Nanobody variants against the core-binding domain of XerA

A tyrosine sat amid a run of glutamates on one helix of the target, the core-binding domain of the tyrosine recombinase XerA from Pyrococcus furiosus. Facing it was a 117-residue nanobody, whose variants were each made from the best design so far and compared with it. All the structures and outcomes here were predicted by computation, and none was tested experimentally.

Target sequence: TLRSEVLEEFATYLELEGKSKNTIRMYTYFLSKFLEEGYSPTARDALRFLAKLRAKGYSIRSINLVVQALKAYFKFEG

Starting binder sequence: QLQLVESGGGLVQAGGSMRLSCAASGSIRNYLIGWHRQAPGKQRELVAAIIRHVTKYDDSVKGRFTISRDNTKNTVYLQMNSLKVEDTAVYYCARHVLTGSQSTYYWGQGTQVTVSS

That tyrosine, Y13, formed a nonpolar patch on the target with L16 and F76. In the starting binder, L32 of CDR1 and I51, R52, V54 and K56 of CDR2 gathered around this patch, while L98 of CDR3 lay against the target's A11, T12 and E15. The binder's R52 and R95 made salt bridges to the target's E77 and E9, respectively.

In trial 1, predicted binding after Y31K was on par with that of the starting design. The CDR1 tyrosine had rested against the target's E9, and the lysine formed a salt bridge with it instead. An exposed ion pair often repays little more than the cost of shedding water, which may explain the even trade. Y31 stayed.

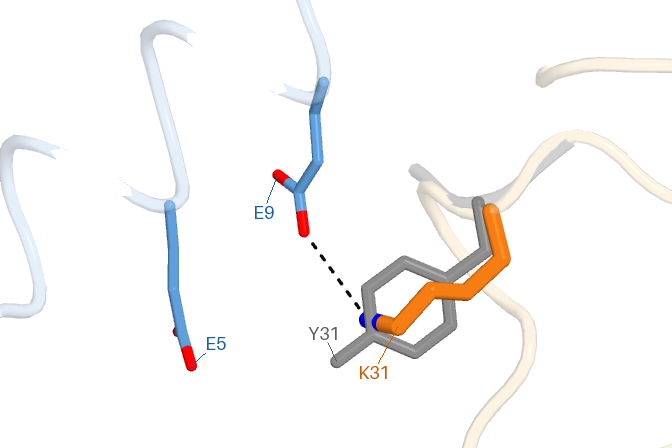
Y31K beside the target's E5 and E9, with the old side chain in gray, the new one in orange and target residues in blue. Here and below, any dashes link polar atoms that lie close in one sampled model; the discussion ignores those that don't recur across predictions.

L98Y, in trial 2, made the modelled binder superior to the starting design. The tyrosine kept the leucine's contacts with the target's A11, T12 and E15, including the backbone hydrogen bond to T12, and also reached I24. That added reach probably outweighed the loss of a hydrogen bond between the binder's T99 and the target's E8. Y98 was carried forward.

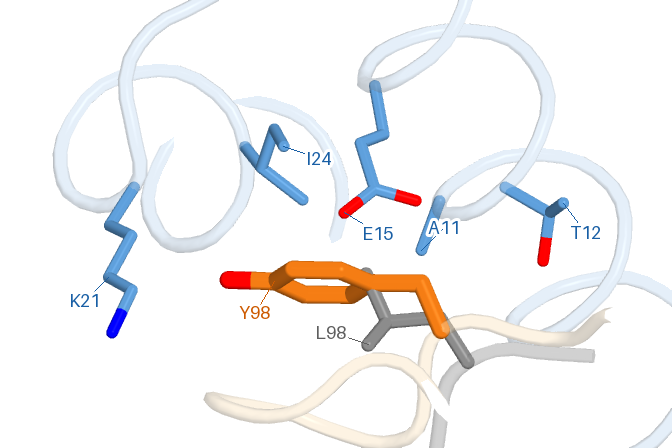
L98Y among the target's A11, T12, E15, K21 and I24.

With V54Y in trial 3, the binder was expected to bind about as tightly as before. Valine at this CDR2 position had touched the target's Y13, and tyrosine spread onto L16 and E17 too. Meanwhile the binder's H53 came away from the target's F76, perhaps cancelling the benefit of the broader contact. The valine was retained.

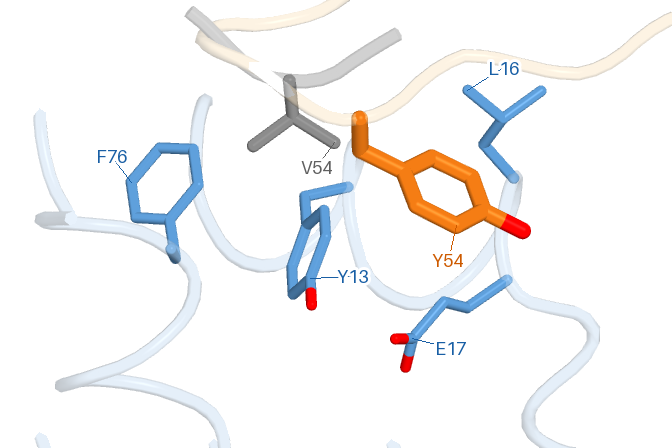
V54Y with the target's Y13, L16, E17 and F76.

Trial 4, Y98R, deserved a look because it severely impaired predicted binding. The tyrosine had covered the target's A11, T12, E15 and I24, but the arginine variant could not be placed reliably, so there were no new contacts to read. I suspect that a flexible, charged side chain was a poor substitute for a ring against alanine and isoleucine, even with a glutamate nearby. The mutation was dropped.

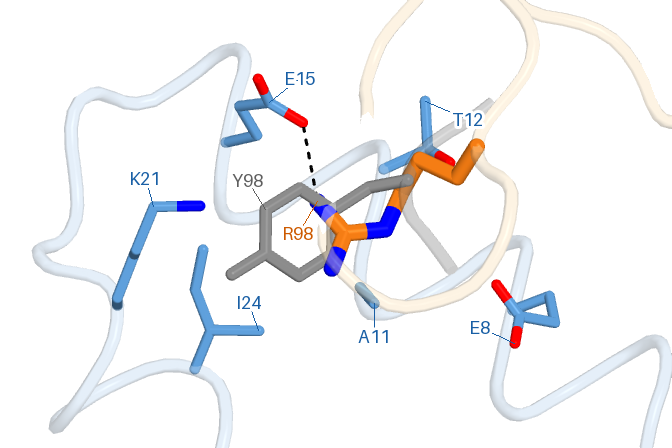
Y98R with the target's E8, A11, T12, E15, K21 and I24.

My reading of the prediction for trial 5 was that Y98W weakened binding. Tryptophan preserved all the tyrosine's contacts and added the target's K21, although the binder's H53 lost its contact with the target's F76. The contacts alone did not explain the decline, but the larger ring may have fitted less comfortably. Tyrosine kept its place.

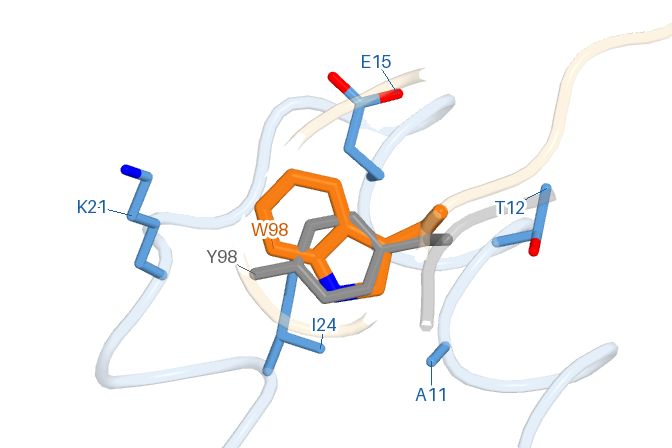
Y98W against the target's A11, T12, E15, K21 and I24.

After I51L/R52W in trial 6, computed binding was far worse than that of the best design so far. The binder's I51 had nestled among the target's E9, T12, Y13 and F76, while R52 leaned on F76 and made salt bridges with E9 and E77. No dependable arrangement emerged for the variant, which was set aside. Removing a positive charge from between glutamates was a plausible cause, but its effect could not be separated from the change of shape at position 51.

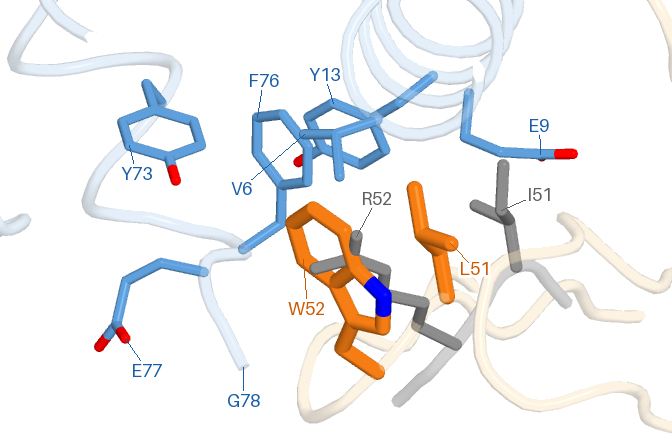
I51L/R52W with target residues including E9, Y13, F76 and E77.

In trial 7, Y98I/S101T left the binder far inferior in predicted affinity. Beforehand, the binder's Y98 had stretched to the target's I24, and S101 had made a backbone hydrogen bond to the target's K21. Afterwards the binding geometry was too uncertain to interpret. A short, branched isoleucine might well have failed to cover the ring's footprint, though the threonine could also have contributed. Neither CDR3 mutation was kept.

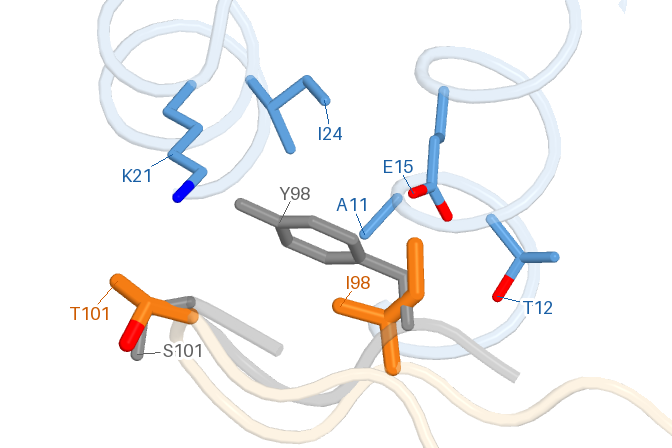
Y98I/S101T with the target's A11, T12, E15, K21 and I24.

With V54I/S101G, the binder of trial 8 was expected to bind more tightly. Isoleucine held the valine's contact with the target's Y13 and extended to F76, while glycine preserved the backbone hydrogen bond to K21, which needed no serine side chain. The binder's K56 also gained a salt bridge to the target's E17. Fuller packing against the aromatic rings or a freer CDR3 backbone could have helped, but neither mutation was tested alone. Both were carried forward.

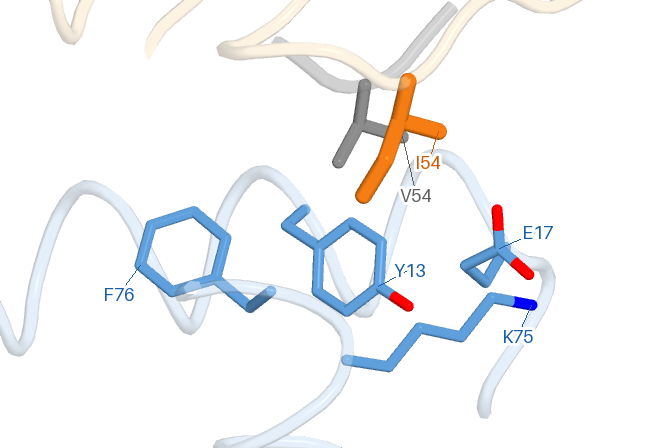
V54I near the target's Y13, E17, K75 and F76.

S103L, in trial 9, merited attention because it greatly improved predicted binding. The CDR3 serine had hydrogen-bonded to the target's E15, and leucine lay against that residue instead. The binder's H96 also lost its hydrogen bond to E15, and its T99 left the target's E8. In CDR2, K56 exchanged its salt bridge with the target's E17 for a hydrogen bond to the backbone of L16. Glutamate has a nonpolar stem that leucine may have covered well, although the contacts hardly accounted for so large a gain. L103 joined the best design so far.

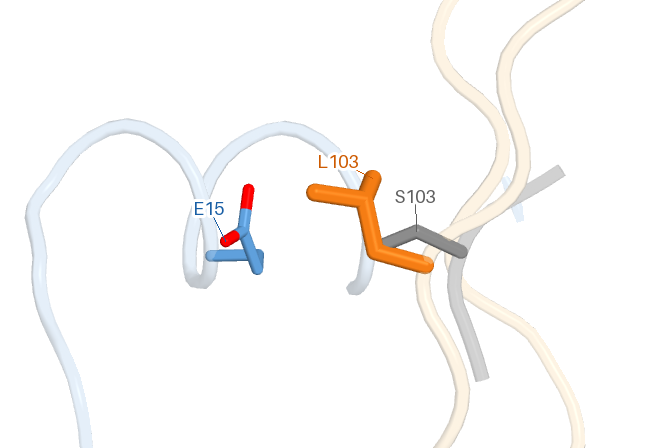
S103L beside the target's E15.

For trial 10, I took the prediction to mean that L32I/R52K weakened binding sharply. The binder's L32 had touched the target's T12 and L16, whereas isoleucine touched T12 and Y13. Lysine at position 52 still met the target's F76 and paired with E77, but lacked the arginine's bridge to E9. The binder's N30 also left E9, and its K56 swung from the target's L16 backbone back to E17. Either the lost packing on L16 or lysine's narrower charged tip could have been responsible. The pair was discarded.

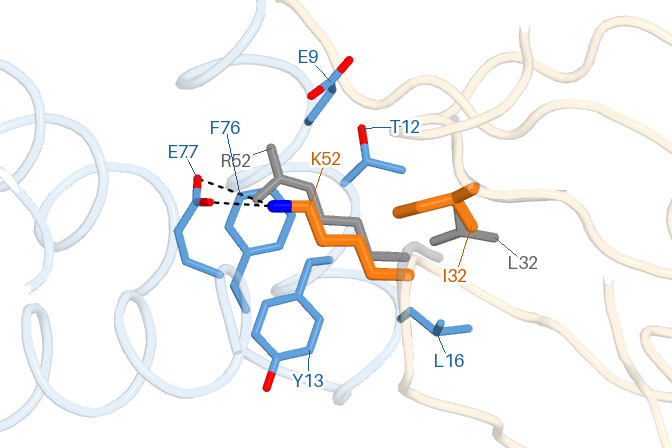
L32I/R52K among the target's E9, T12, Y13, L16, F76 and E77.

In trial 11, modelled binding after L32S/K56F was worse than that of the best design so far. Serine only grazed the target's T12 and L16, where leucine had been seated. Phenylalanine lay across the target's Y13, L16 and E17, but could not make the lysine's hydrogen bond to the L16 backbone. Whatever the ring offered apparently fell short of the combined losses, and the binder kept L32 and K56.

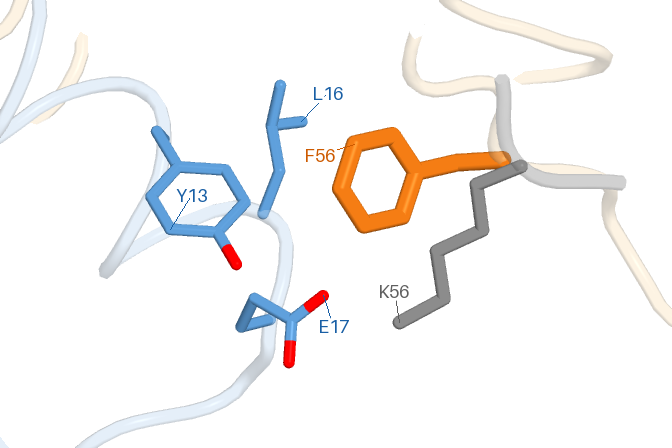
K56F next to the target's Y13, L16 and E17.

I51H, in trial 12, put the binder on par with the best design so far in computed affinity. Like isoleucine, histidine contacted the target's Y13 and F76, and it added packing against E9 and T12 and a hydrogen bond to E9. Around it, the target's E9 gained the binder's R95 as a partner and lost R52 and N30. The binder's T99 met the target's E8, while its A49 left L16. These exchanges seemed to balance, and I51 remained.

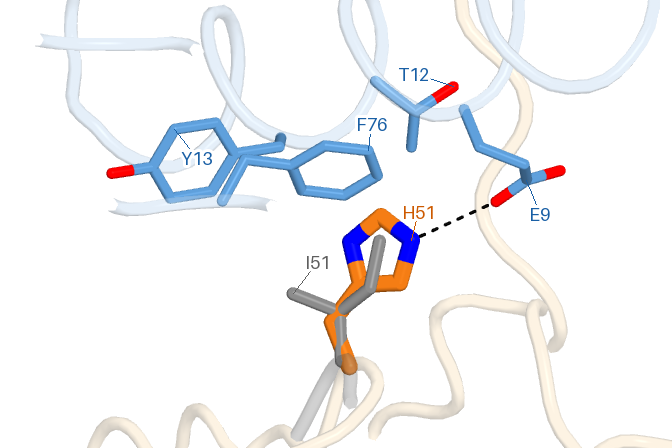
I51H among the target's E9, T12, Y13 and F76.

With V97Q in trial 13, the binder was expected to hold on about as tightly. Valine in CDR3 had rested on the target's E8, and glutamine did the same while adding a hydrogen bond to it. Water probably served that glutamate about as well as the new amide did. The mutation was not adopted.

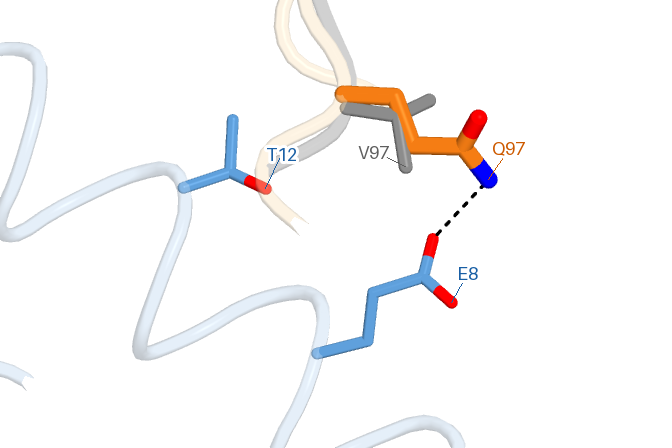
V97Q beside the target's E8 and T12.

Trial 14, I54R, was of interest because it impaired modelled binding. Both side chains lay against the target's Y13, but arginine also reached K75. Although the site was acidic overall, this brought a positive charge near a lysine with no salt bridge in return, which may have been the penalty. Uncharged valine and tyrosine had earlier fared alike at this position. I54 stayed.

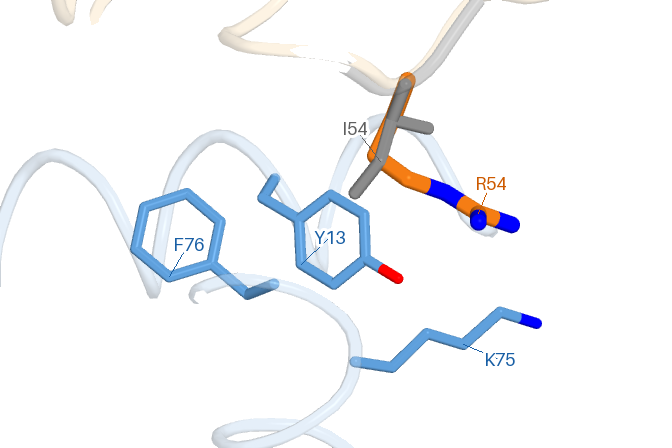
I54R with the target's Y13, K75 and F76.

As I read the prediction for trial 15, Y98M weakened binding greatly. Methionine maintained the contacts with the target's A11, T12 and E15 and the backbone hydrogen bond, but fell short of I24, while the binder's T99 recovered its hydrogen bond to the target's E8. This closely resembled the arrangement with the starting leucine. Since tryptophan had reached I24 and still done worse, I inferred that the size and shape of the ring mattered along with its reach. Y98 was retained.

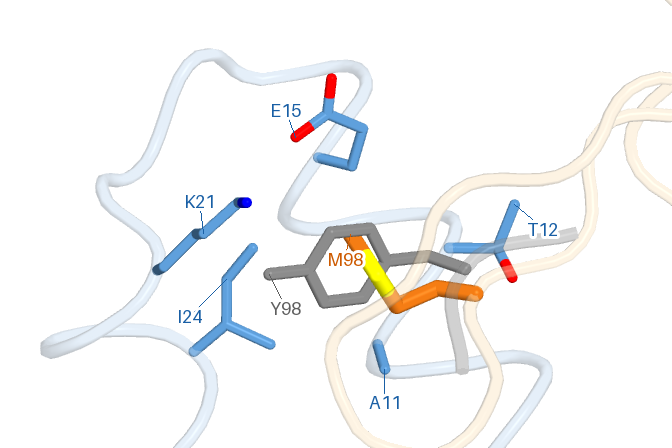
Y98M among the target's A11, T12, E15, K21 and I24.

Predicted binding after H53Q, in trial 16, roughly matched that of the best design so far. Histidine and glutamine at this CDR2 position each hydrogen-bonded to the backbone of the target's K75, and the variant also brought the binder's T99 against the target's E8. The amide appeared to stand in adequately for the imidazole, without any advantage, and H53 was left in place.

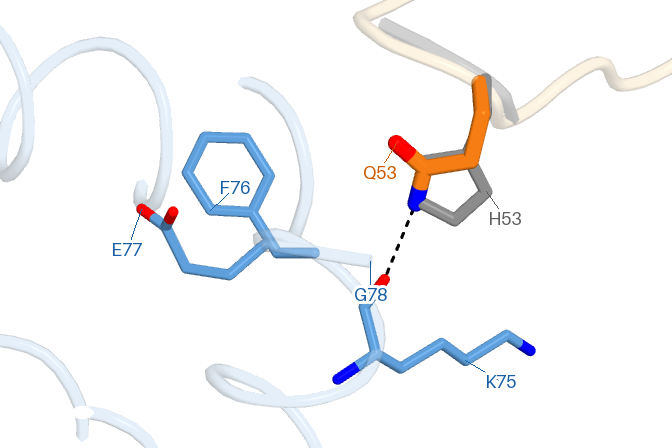
H53Q near the target's K75, F76, E77 and G78.

In trial 17, L32A made the binder inferior in predicted affinity. Leucine had spanned the target's T12 and L16, whereas alanine scarcely brushed T12, and the binder's K56 lost its hydrogen bond to the L16 backbone. As a single mutation, this suggested that the leucine's bulk filled a useful space against the helix and perhaps steadied neighbouring contacts. Alanine was not kept.

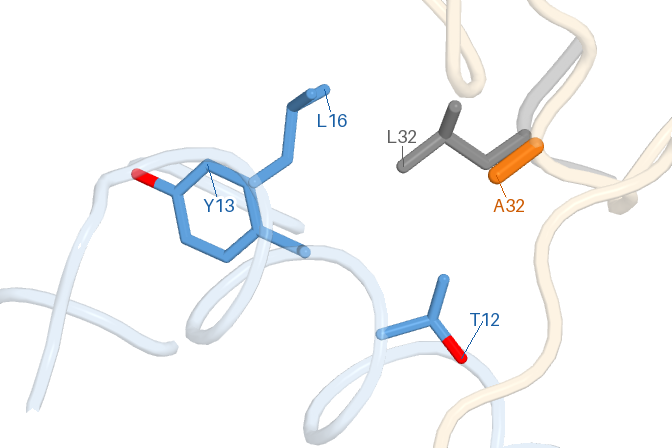
L32A facing the target's T12, Y13 and L16.

With L32N in trial 18, the binder was expected to bind far less tightly. The variant had no trustworthy placement on the target, so any explanation was tentative. Asparagine is close to leucine in size, but its amide needs hydrogen-bond partners, and burying it against the target's T12 and L16 may have cost more than the gap left by alanine. L32 stayed.

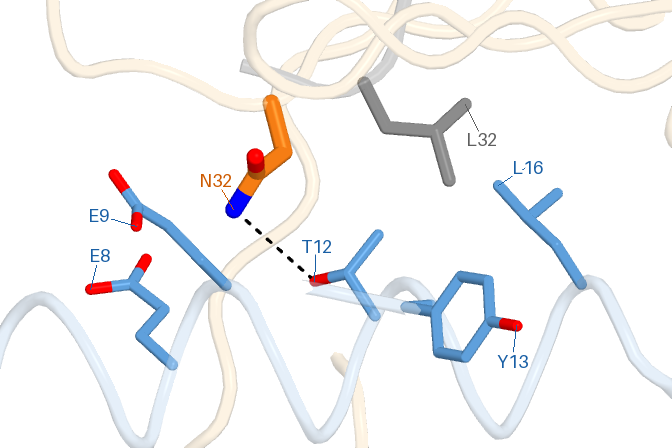
L32N with the target's E8, E9, T12, Y13 and L16.

N30R/L103S, in trial 19, was worth examining because it impaired computed binding. Arginine in CDR1 kept the asparagine's contact with the target's E9 and added a salt bridge to E5. Serine replaced the leucine's packing on the target's E15 with a hydrogen bond, and the binder's H96 bonded to E15 again. At the target's E8, the binder's T99 gained a contact and R95 lost a salt bridge. Given trial 9, losing the leucine was the likelier cause, although N30R was never tested alone. Neither mutation was carried forward.

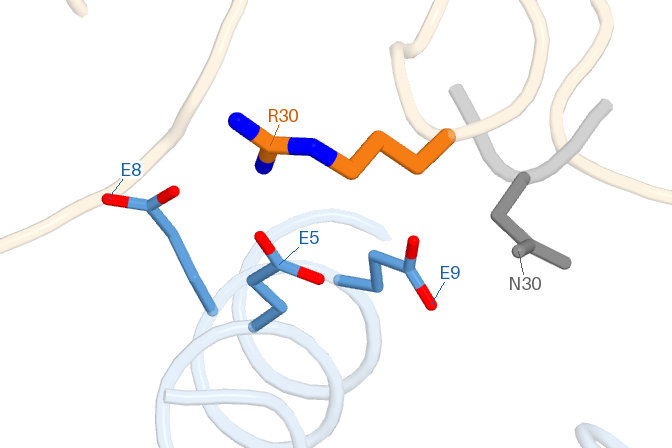
N30R beside the target's E5, E8 and E9.

The best design overall was the one from trial 9, which differed from the start by V54I/L98Y/S101G/S103L. It was predicted to bind far better than the starting design, and its interface was modelled with confidence.

Final binder sequence: QLQLVESGGGLVQAGGSMRLSCAASGSIRNYLIGWHRQAPGKQRELVAAIIRHITKYDDSVKGRFTISRDNTKNTVYLQMNSLKVEDTAVYYCARHVYTGGQLTYYWGQGTQVTVSS

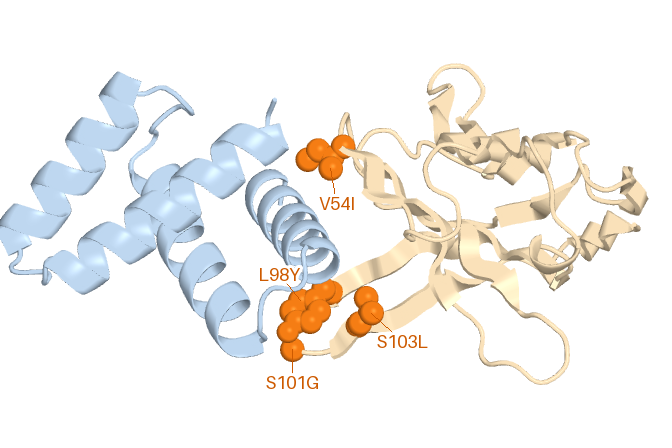
The whole final complex, with the target in pale blue, the binder in pale orange and the side chains that differ from the start as orange spheres.

For all the acidity of this site, the predictions favored well-fitted packing over added charges or hydrogen bonds. In the binder's CDR3, they preferred tyrosine at position 98, lying across the target's A11, T12, E15 and I24, and leucine over serine at 103, against E15. In CDR1 they favored leucine at 32, covering the target's T12 and L16. Isoleucine at binder position 54, on the target's Y13, and glycine at 101 were favored as a pair. Arginine at binder position 52, bridging the target's E9 and E77, looked worth preserving, though it was only ever replaced alongside another mutation.

The predictions argued against small or polar side chains at binder position 32, arginine at 54, and aliphatic, charged or larger aromatic replacements for the tyrosine at 98. Binder positions 31, 51, 53 and 97 tolerated the polar substitutions tried, but a new salt bridge or hydrogen bond there was not enough to improve predicted binding.